# Shaping a nanobody against a DUF6883 protein

A phenylalanine on a loop of the target, a bacterial DUF6883 domain-containing protein, nestles among the side chains of the starting nanobody. Beside it, strands and helices offer a mix of hydrophobic and charged groups.

Target sequence: MKLPHADRLEVPQVKVVQYLLSSTHRAGRGKAGFFSAFGFQVSAWEALADALRQQARDNAVTLLENTPFGTRYIIEGPLVAQNGRQLQVRTVWFIDEGGQAPRLVTAYPLKRRTP

Starting nanobody: QVQLVESGGGVVQPGRSLRLSCAASGFDEDDNIMGWYRQAPGKQRELVASIFTLDGSTNYADSVKGRFTISRDNSKNTMYLQMNSLKPEDTAVYYCATMPLIRIGRPPTVHWGQGTQVTVSS

A model of the two together, with the target as the first chain:
């Protein structure tokens, strides 16, 4: 199953700049170190936003969670950096009840499974 | 812990307005969805309107578009529902609700208020 409405993916600038790429956000700074090591920068935040959209278009939904406000979609697969390097990530998207535009919730690298 | 307190319900005549308030406290996260549900007697609970706390984007049920407006006052952690041109079919208990968006790997927790009655009758 693919993410519905994948032609309308929304990535809020504030989510990228103040969370995913923020070196000072307490919950996000580990992610920021990770994405910046792959060449993503705050000054060109659109590059990460576009990579996240493409990751969501190219990969199947791994998990779907219904909520009173809408549906959460979890997508696992490679994120392609600007230099062509690939990185396994999990993205989470949310579609409002009755809505047609998935909104980015979060993204982070996939780690090797613990035996 | 998250606490939600609704106010502003009452009995009004058709065509009149009410403004519901939801005072919120205890949030640990800045990326939530908040909204109003309603439940009329004998009917299922339905989403009326919602707002994303991060950027203020809104969503409305078709039955209330153009008549109801959801808004937020970040400085007071208060969400509002302005209900204009009220109809008898808007009669219901209205519930404030919120859900954090960032929680991953477990079911998201939805927090509900106690509800406030809105009655529209001639």
């Amino acid at each position: 199953m693919k993410l519905p409405h994948a032609d309308r993916l929304e990535v809020p600038q504030v989510k990228v700049v103040q969370y995913l790429l923020s070196s000072t956000h307490r919950a996000g700074r580990g992610k920021a170190g990770f994405f910046s090591a792959f060449g993503f920068q705050v000054s060109a935040w659109e590059a990460l936003a576009d990579a996240l959209r493409q990751q969501a278009r190219d990969n199947a939904v791994t998990l779907l969670e219904n909520t009173p406000f809408g549906t959460r979609y979890i997508i696992e697969g490679p994120l392609v950096a600007q230099n062509g390097r690939q990185l396994q990530v999990r993205t989470v998207w949310f579609i409002d009840e009755g809505g047609q535009a998935p909104r980015l919730v979060t993204a982070y690298p996939l780690k090797r499974r613990t035996p | 812990q998250v606490q939600l307190v609704e106010s502003g319900g009452g009995v009004v005549q058709p065509g009149r307005s009410l403004r519901l308030s939801c005072a919120a406290s205890g949030f640990d996260e800045d990326d939530n969805i908040m909204g109003w549900y309603r439940q009329a007697p004998g009917k299922q609970r339905e989403l009326v309107a919602s707002i994303f706390t991060l950027d203020g984007s809104t969503n409305y049920a078709d039955s209330v578009k153009g008549r109801f407006t959801i808004s937020r006052d970040n400085s007071k952690n208060t969400m509002y529902l302005q209900m204009n041109s009220l109809k008898p079919e808007d009669t219901a208990v209205y519930y404030c609700a919120t859900m954090p968006l960032i929680r991953i790997g477990r079911p998201p927790t939805v927090h509900w208020g106690q509800g406030t009655q809105v009655t529209v009758s001639s």

All structures and outcomes here come from a structural model, so they are plausible predictions that no experiment has checked. Numbering is sequential along each chain, with no antibody scheme. Each step edits the reference, the best binder so far.

## The Phe69 loop and neighbouring strands

Binder Arg106 grazes target Glu65, and binder Val110 rests on target Pro68. What do Arg106Gly and Val110Leu do together? The pair ranks lower. Leucine also reaches target Phe69, but glycine holds no steady contact, and binder Arg103 loses its backbone hydrogen bond to target Arg72. Glycine may loosen CDR3, though either edit could be responsible.

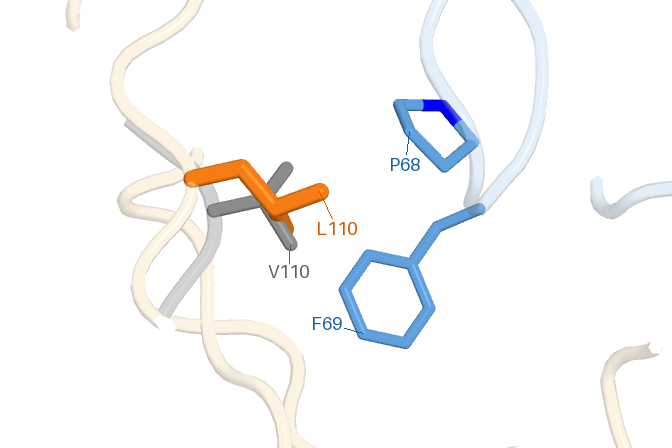
Val110Leu beside target Pro68 and Phe69, with the old side chain gray, the new one orange and target residues blue. Here and below, any dashes link polar atoms that lie close in one sampled model; a bond that most other predictions lack is treated as absent in the text.

How does Ile33Tyr fare, where the CDR1 isoleucine lies against target Phe69 and Phe94? It ranks about level and is not kept. Tyrosine retains both contacts and hydrogen-bonds to target Asp96, but the binder shifts and its Asp31 loses a salt bridge to target Lys15. Gains and losses may cancel.

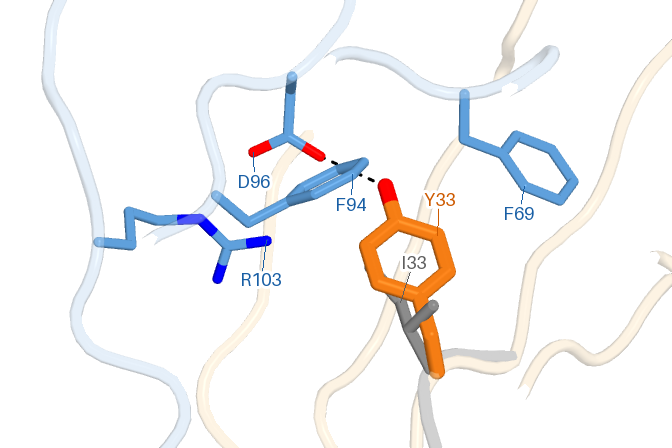
Ile33Tyr near target Phe69, Phe94 and Asp96, with the old binder laid onto the new pose.

In CDR2, Phe52 leans on target Phe94 and Arg103. What follows from Phe52Trp? Predicted affinity rises, and this becomes the reference. Tryptophan keeps those partners, reaches target Val105 and hydrogen-bonds to target Asp96. Its broader ring and NH donor likely suit this partly polar patch.

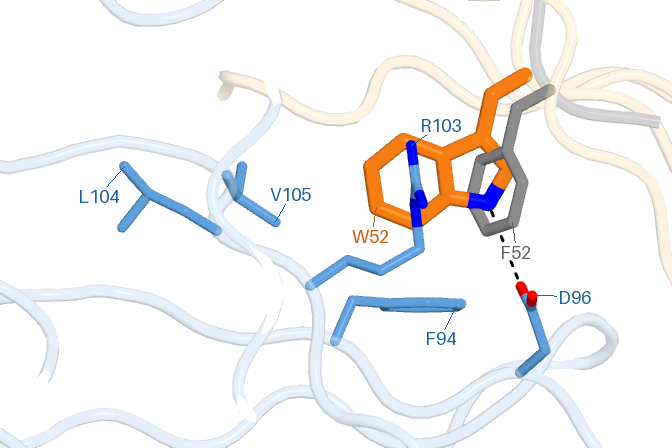
Phe52Trp among target Phe94, Asp96, Arg103 and Val105.

What about Leu101Tyr, at a CDR3 leucine that touches target Phe94 and bonds through its backbone to target Arg72? The design comes out behind in the prediction. Tyrosine loses both interactions and only brushes target Thr106, suggesting that the ring fits poorly in leucine's space.

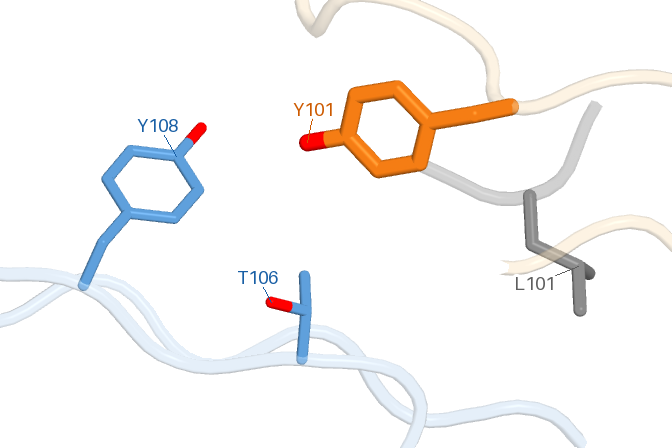
Leu101Tyr near target Thr106 and Tyr108, with the old binder laid onto the new pose.

Binder Leu54 touches target Lys15, while binder Met99 spans target Thr67, Phe69 and Phe94. Where do Leu54Ser and Met99Asp lead? The result ranks far lower. Serine makes only faint contact. Aspartate keeps Phe69 and forms a salt bridge with target Arg72, but leaves Thr67 and Phe94. The charge pair probably cannot repay the packing lost across both positions.

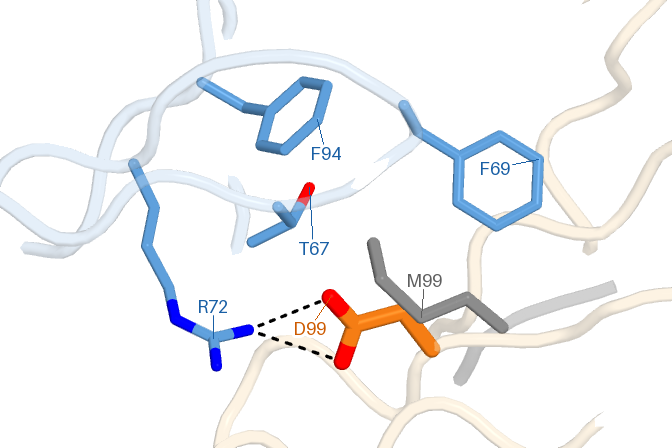
Met99Asp beside target Thr67, Phe69, Arg72 and Phe94.

## Where CDR2 and CDR3 meet the target

Binder Trp52 covers the target's Phe94 patch and bonds to its Asp96, and binder Arg103 has a backbone bond to target Arg72. What happens with Trp52Ser and Arg103Gly? Predicted affinity falls. Glycine preserves the backbone bond, while serine scarcely reaches target Arg103. Removing the ring with nothing to replace its contacts is the likelier cause.

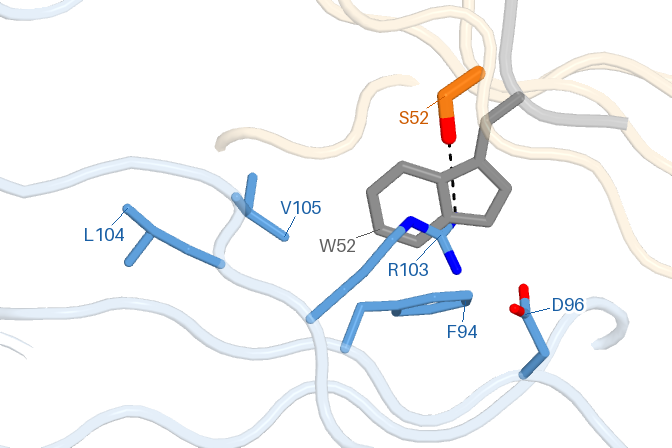
Trp52Ser among target Phe94, Asp96, Arg103 and Val105.

Does Leu54Val matter, given that the leucine rests on target Lys15? The ranking hardly moves, and the reference stands. Valine touches target Val14 instead, and binder Leu101 loses its backbone bond to target Arg72. A smaller hydrophobic side chain seems adequate here.

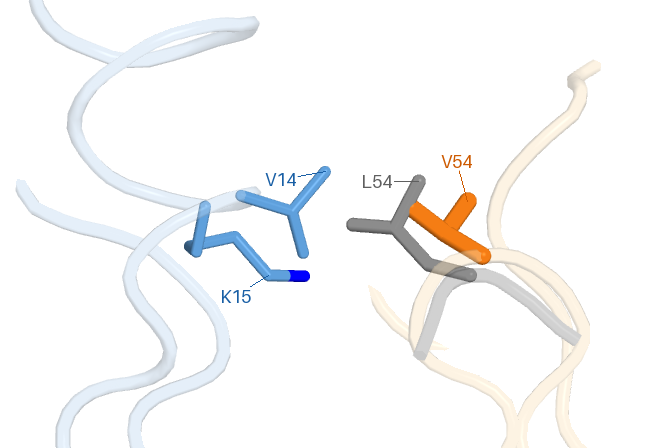
Leu54Val beside target Val14 and Lys15.

And Arg103Asn, at the binder arginine whose backbone bonds to target Arg72? Predicted binding is about the same, so arginine stays. The bond survives with asparagine, as it does with glycine, which makes sense for an interaction that needs no particular side chain.

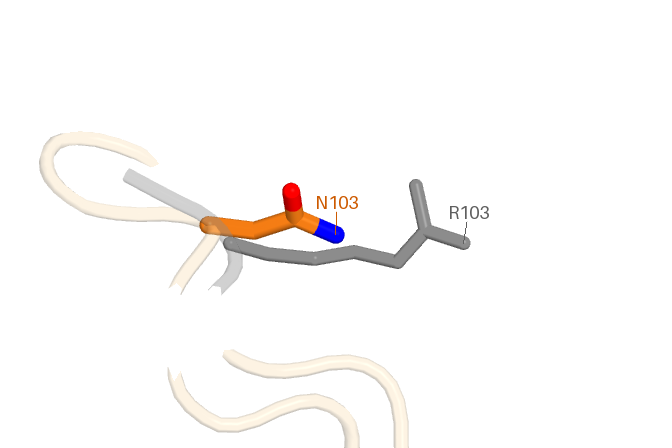
Arg103Asn on the binder, with no target residue close enough to draw.

Thr98 in CDR3 only skims target Phe69. What comes of Thr98Gly? It ranks alongside the reference and is set aside. Glycine's contact is just as faint, so the threonine side chain probably contributes little.

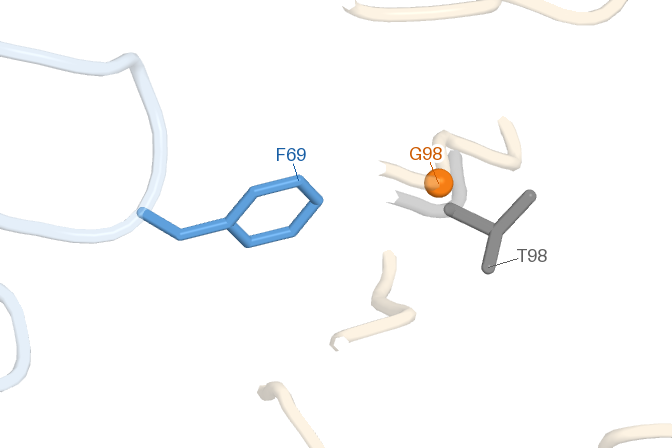
Thr98Gly near target Phe69.

Binder Asp28 grazes target Arg26, and binder Met99 still lies across target Thr67, Phe69 and Phe94. How do Asp28Trp and Met99Trp compare? Together they are predicted to bind far worse. Trp28 finds no steady partner. Trp99 keeps methionine's contacts and adds target Arg72, which binder Pro108 no longer packs against. Crowding is possible, but the contacts do not explain so large a drop.

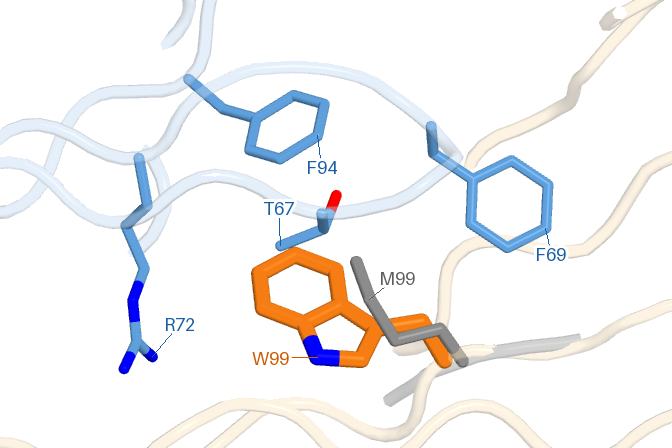
Met99Trp beside target Thr67, Phe69, Arg72 and Phe94.

## Around target Lys15 and Tyr19

With binder Leu54 on target Lys15 and binder Ile102 on target Tyr19, what does combining Leu54Val with Ile102Ser bring? This design comes out ahead in the prediction, and both edits enter the reference. Valine now touches target Val14, Lys15 and Tyr19, serine sits lightly by the strands, and binder Asp30 hydrogen-bonds to Tyr19. Since valine alone is neutral, the gain seems to need Ile102Ser, which may free Tyr19 for other partners.

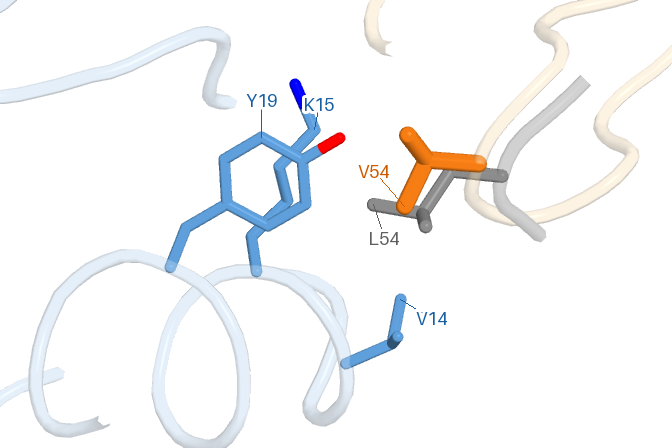
Leu54Val beside target Val14, Lys15 and Tyr19.

Binder Trp52 engages target Phe94, Asp96, Arg103 and Val105, whereas binder Pro100 just brushes target Arg72. What is the effect of Trp52Phe with Pro100Asp? Predicted affinity falls sharply. Phenylalanine gives up Asp96 and Val105, aspartate gains no firm contact, and binder Asp55 loses its salt bridge to target Arg103. This fits tryptophan's earlier advantage, and losing proline's rigidity may add to the cost.

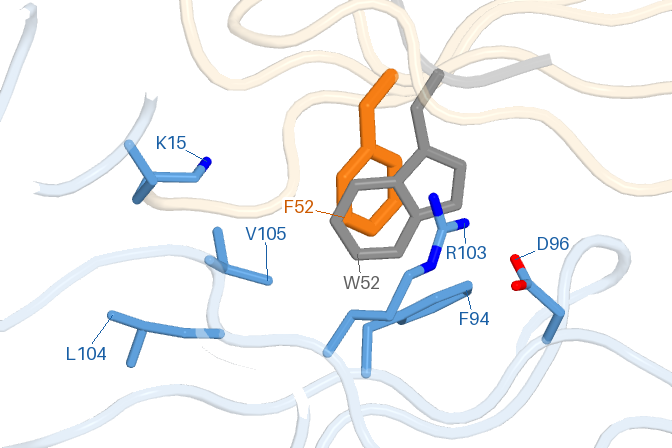
Trp52Phe among target Phe94, Asp96, Arg103 and Val105.

What if Trp52Asp replaces that same tryptophan while Pro108Ala replaces a CDR3 proline resting on target Arg72? The pair ranks higher and is carried forward. Aspartate forms salt bridges with target Lys15 and Arg103, alanine makes little contact, and binder Glu29 pairs with target Arg26. Unlike serine, aspartate may make up for the missing ring through charge, although neither edit is tested alone.

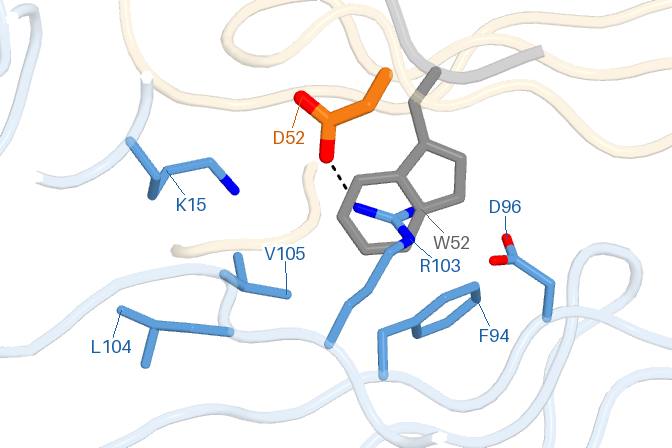
Trp52Asp among target Lys15, Phe94, Asp96 and Arg103.

In CDR1, Asp30 hydrogen-bonds to target Tyr19, touches target Ala27 and pairs with target Lys31, while binder Gly35 skims target Phe69. How do Asp30Asn and Gly35Ala turn out? They come out far behind in the prediction. Asparagine moves to target His25, alanine meets Phe69, and binder Glu29 and Asp31 lose their salt bridges too. Removing one charge may unsettle the whole acidic stretch, though the added methyl could also contribute.

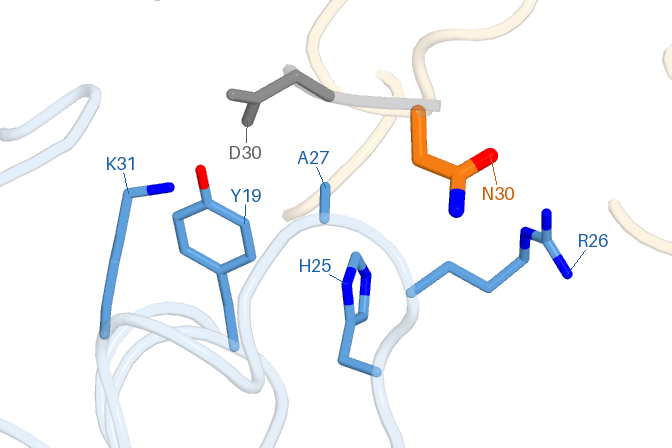
Asp30Asn near target Tyr19, His25, Arg26, Ala27 and Lys31.

Binder Val54 now lies against target Lys15 and Tyr19. What does Val54Ser change? It is expected to hurt. Serine hydrogen-bonds to Lys15 and still touches Tyr19, yet binder Asp30 and Asp31 lose their salt bridges. Valine's nonpolar bulk may help hold this corner in place for CDR1.

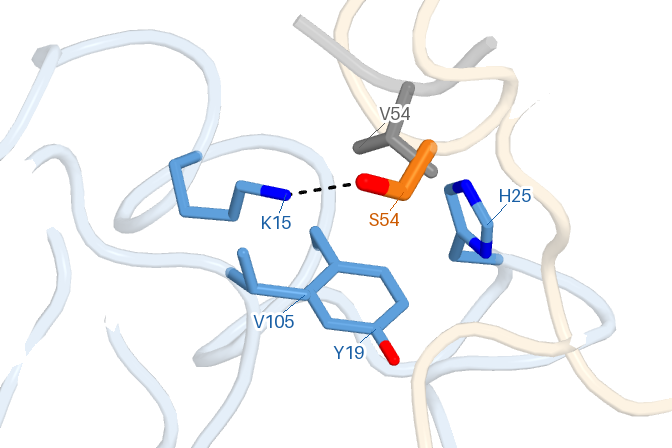
Val54Ser beside target Lys15 and Tyr19.

## The surface around target Phe94

Ser50 in CDR2 touches target Phe69. Binder Leu101 rests on target Phe94 and Val105, with a backbone bond to target Arg72. What results from Ser50Ile and Leu101Trp? The design ranks far lower. Isoleucine adds contact with target Asp96, and tryptophan touches all of leucine's partners but loses the backbone bond. CDR1 also loses bonds from Glu29 and Asp30. The combined bulk may nudge the binder out of register.

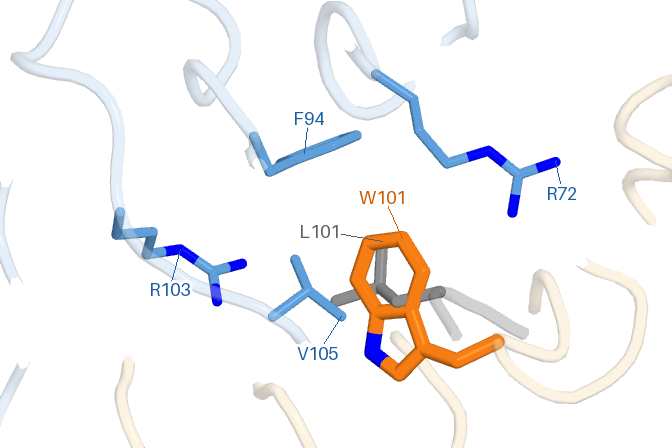
Leu101Trp among target Arg72, Phe94, Arg103 and Val105.

## The whole interface

The best design carries Phe52Asp, Leu54Val, Ile102Ser and Pro108Ala relative to the start. It is predicted to bind far better, and its interface is modelled with confidence.

Its sequence: QVQLVESGGGVVQPGRSLRLSCAASGFDEDDNIMGWYRQAPGKQRELVASIDTVDGSTNYADSVKGRFTISRDNSKNTMYLQMNSLKPEDTAVYYCATMPLSRIGRPATVHWGQGTQVTVSS

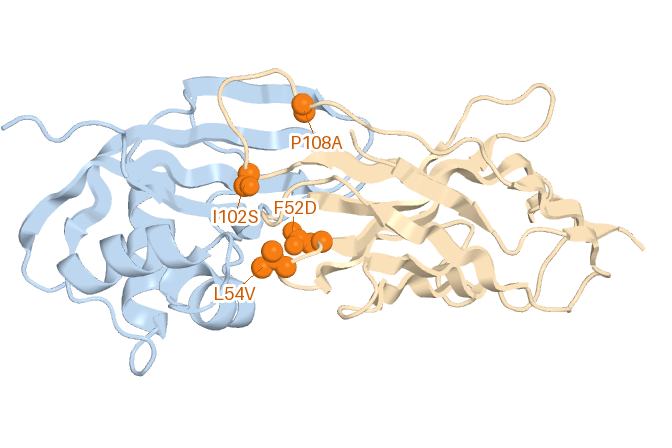
The final complex, with the target pale blue, the binder pale orange and side chains that differ from the start as orange spheres.

The predictions favor acidic CDR1 and CDR2 residues facing the target's positive charges. Binder Glu29, Asp30 and Asp31 pair with target Arg26, Lys31 and Lys15 respectively, while binder Asp52 and Asp55 each engage target Lys15 and Arg103. Tryptophan is an alternative at binder position 52, preferred over phenylalanine. Position 54 suits valine or leucine, with valine doing best alongside serine at 102.

Elsewhere they favor nonpolar packing. Binder Tyr37, Val110 and Trp112 surround target Pro68, and binder Ile33, Leu47, Met99 and Leu101 cover the area around target Phe69 and Phe94. The CDR3 backbone holds target Arg72, while binder positions 98 and 103 appear tolerant.

The predictions argue against serine at binder position 54 and aromatic rings at 101. On the less certain evidence of paired edits, they also discourage serine at 52, aspartate or tryptophan at 99, and removing the charge at 30.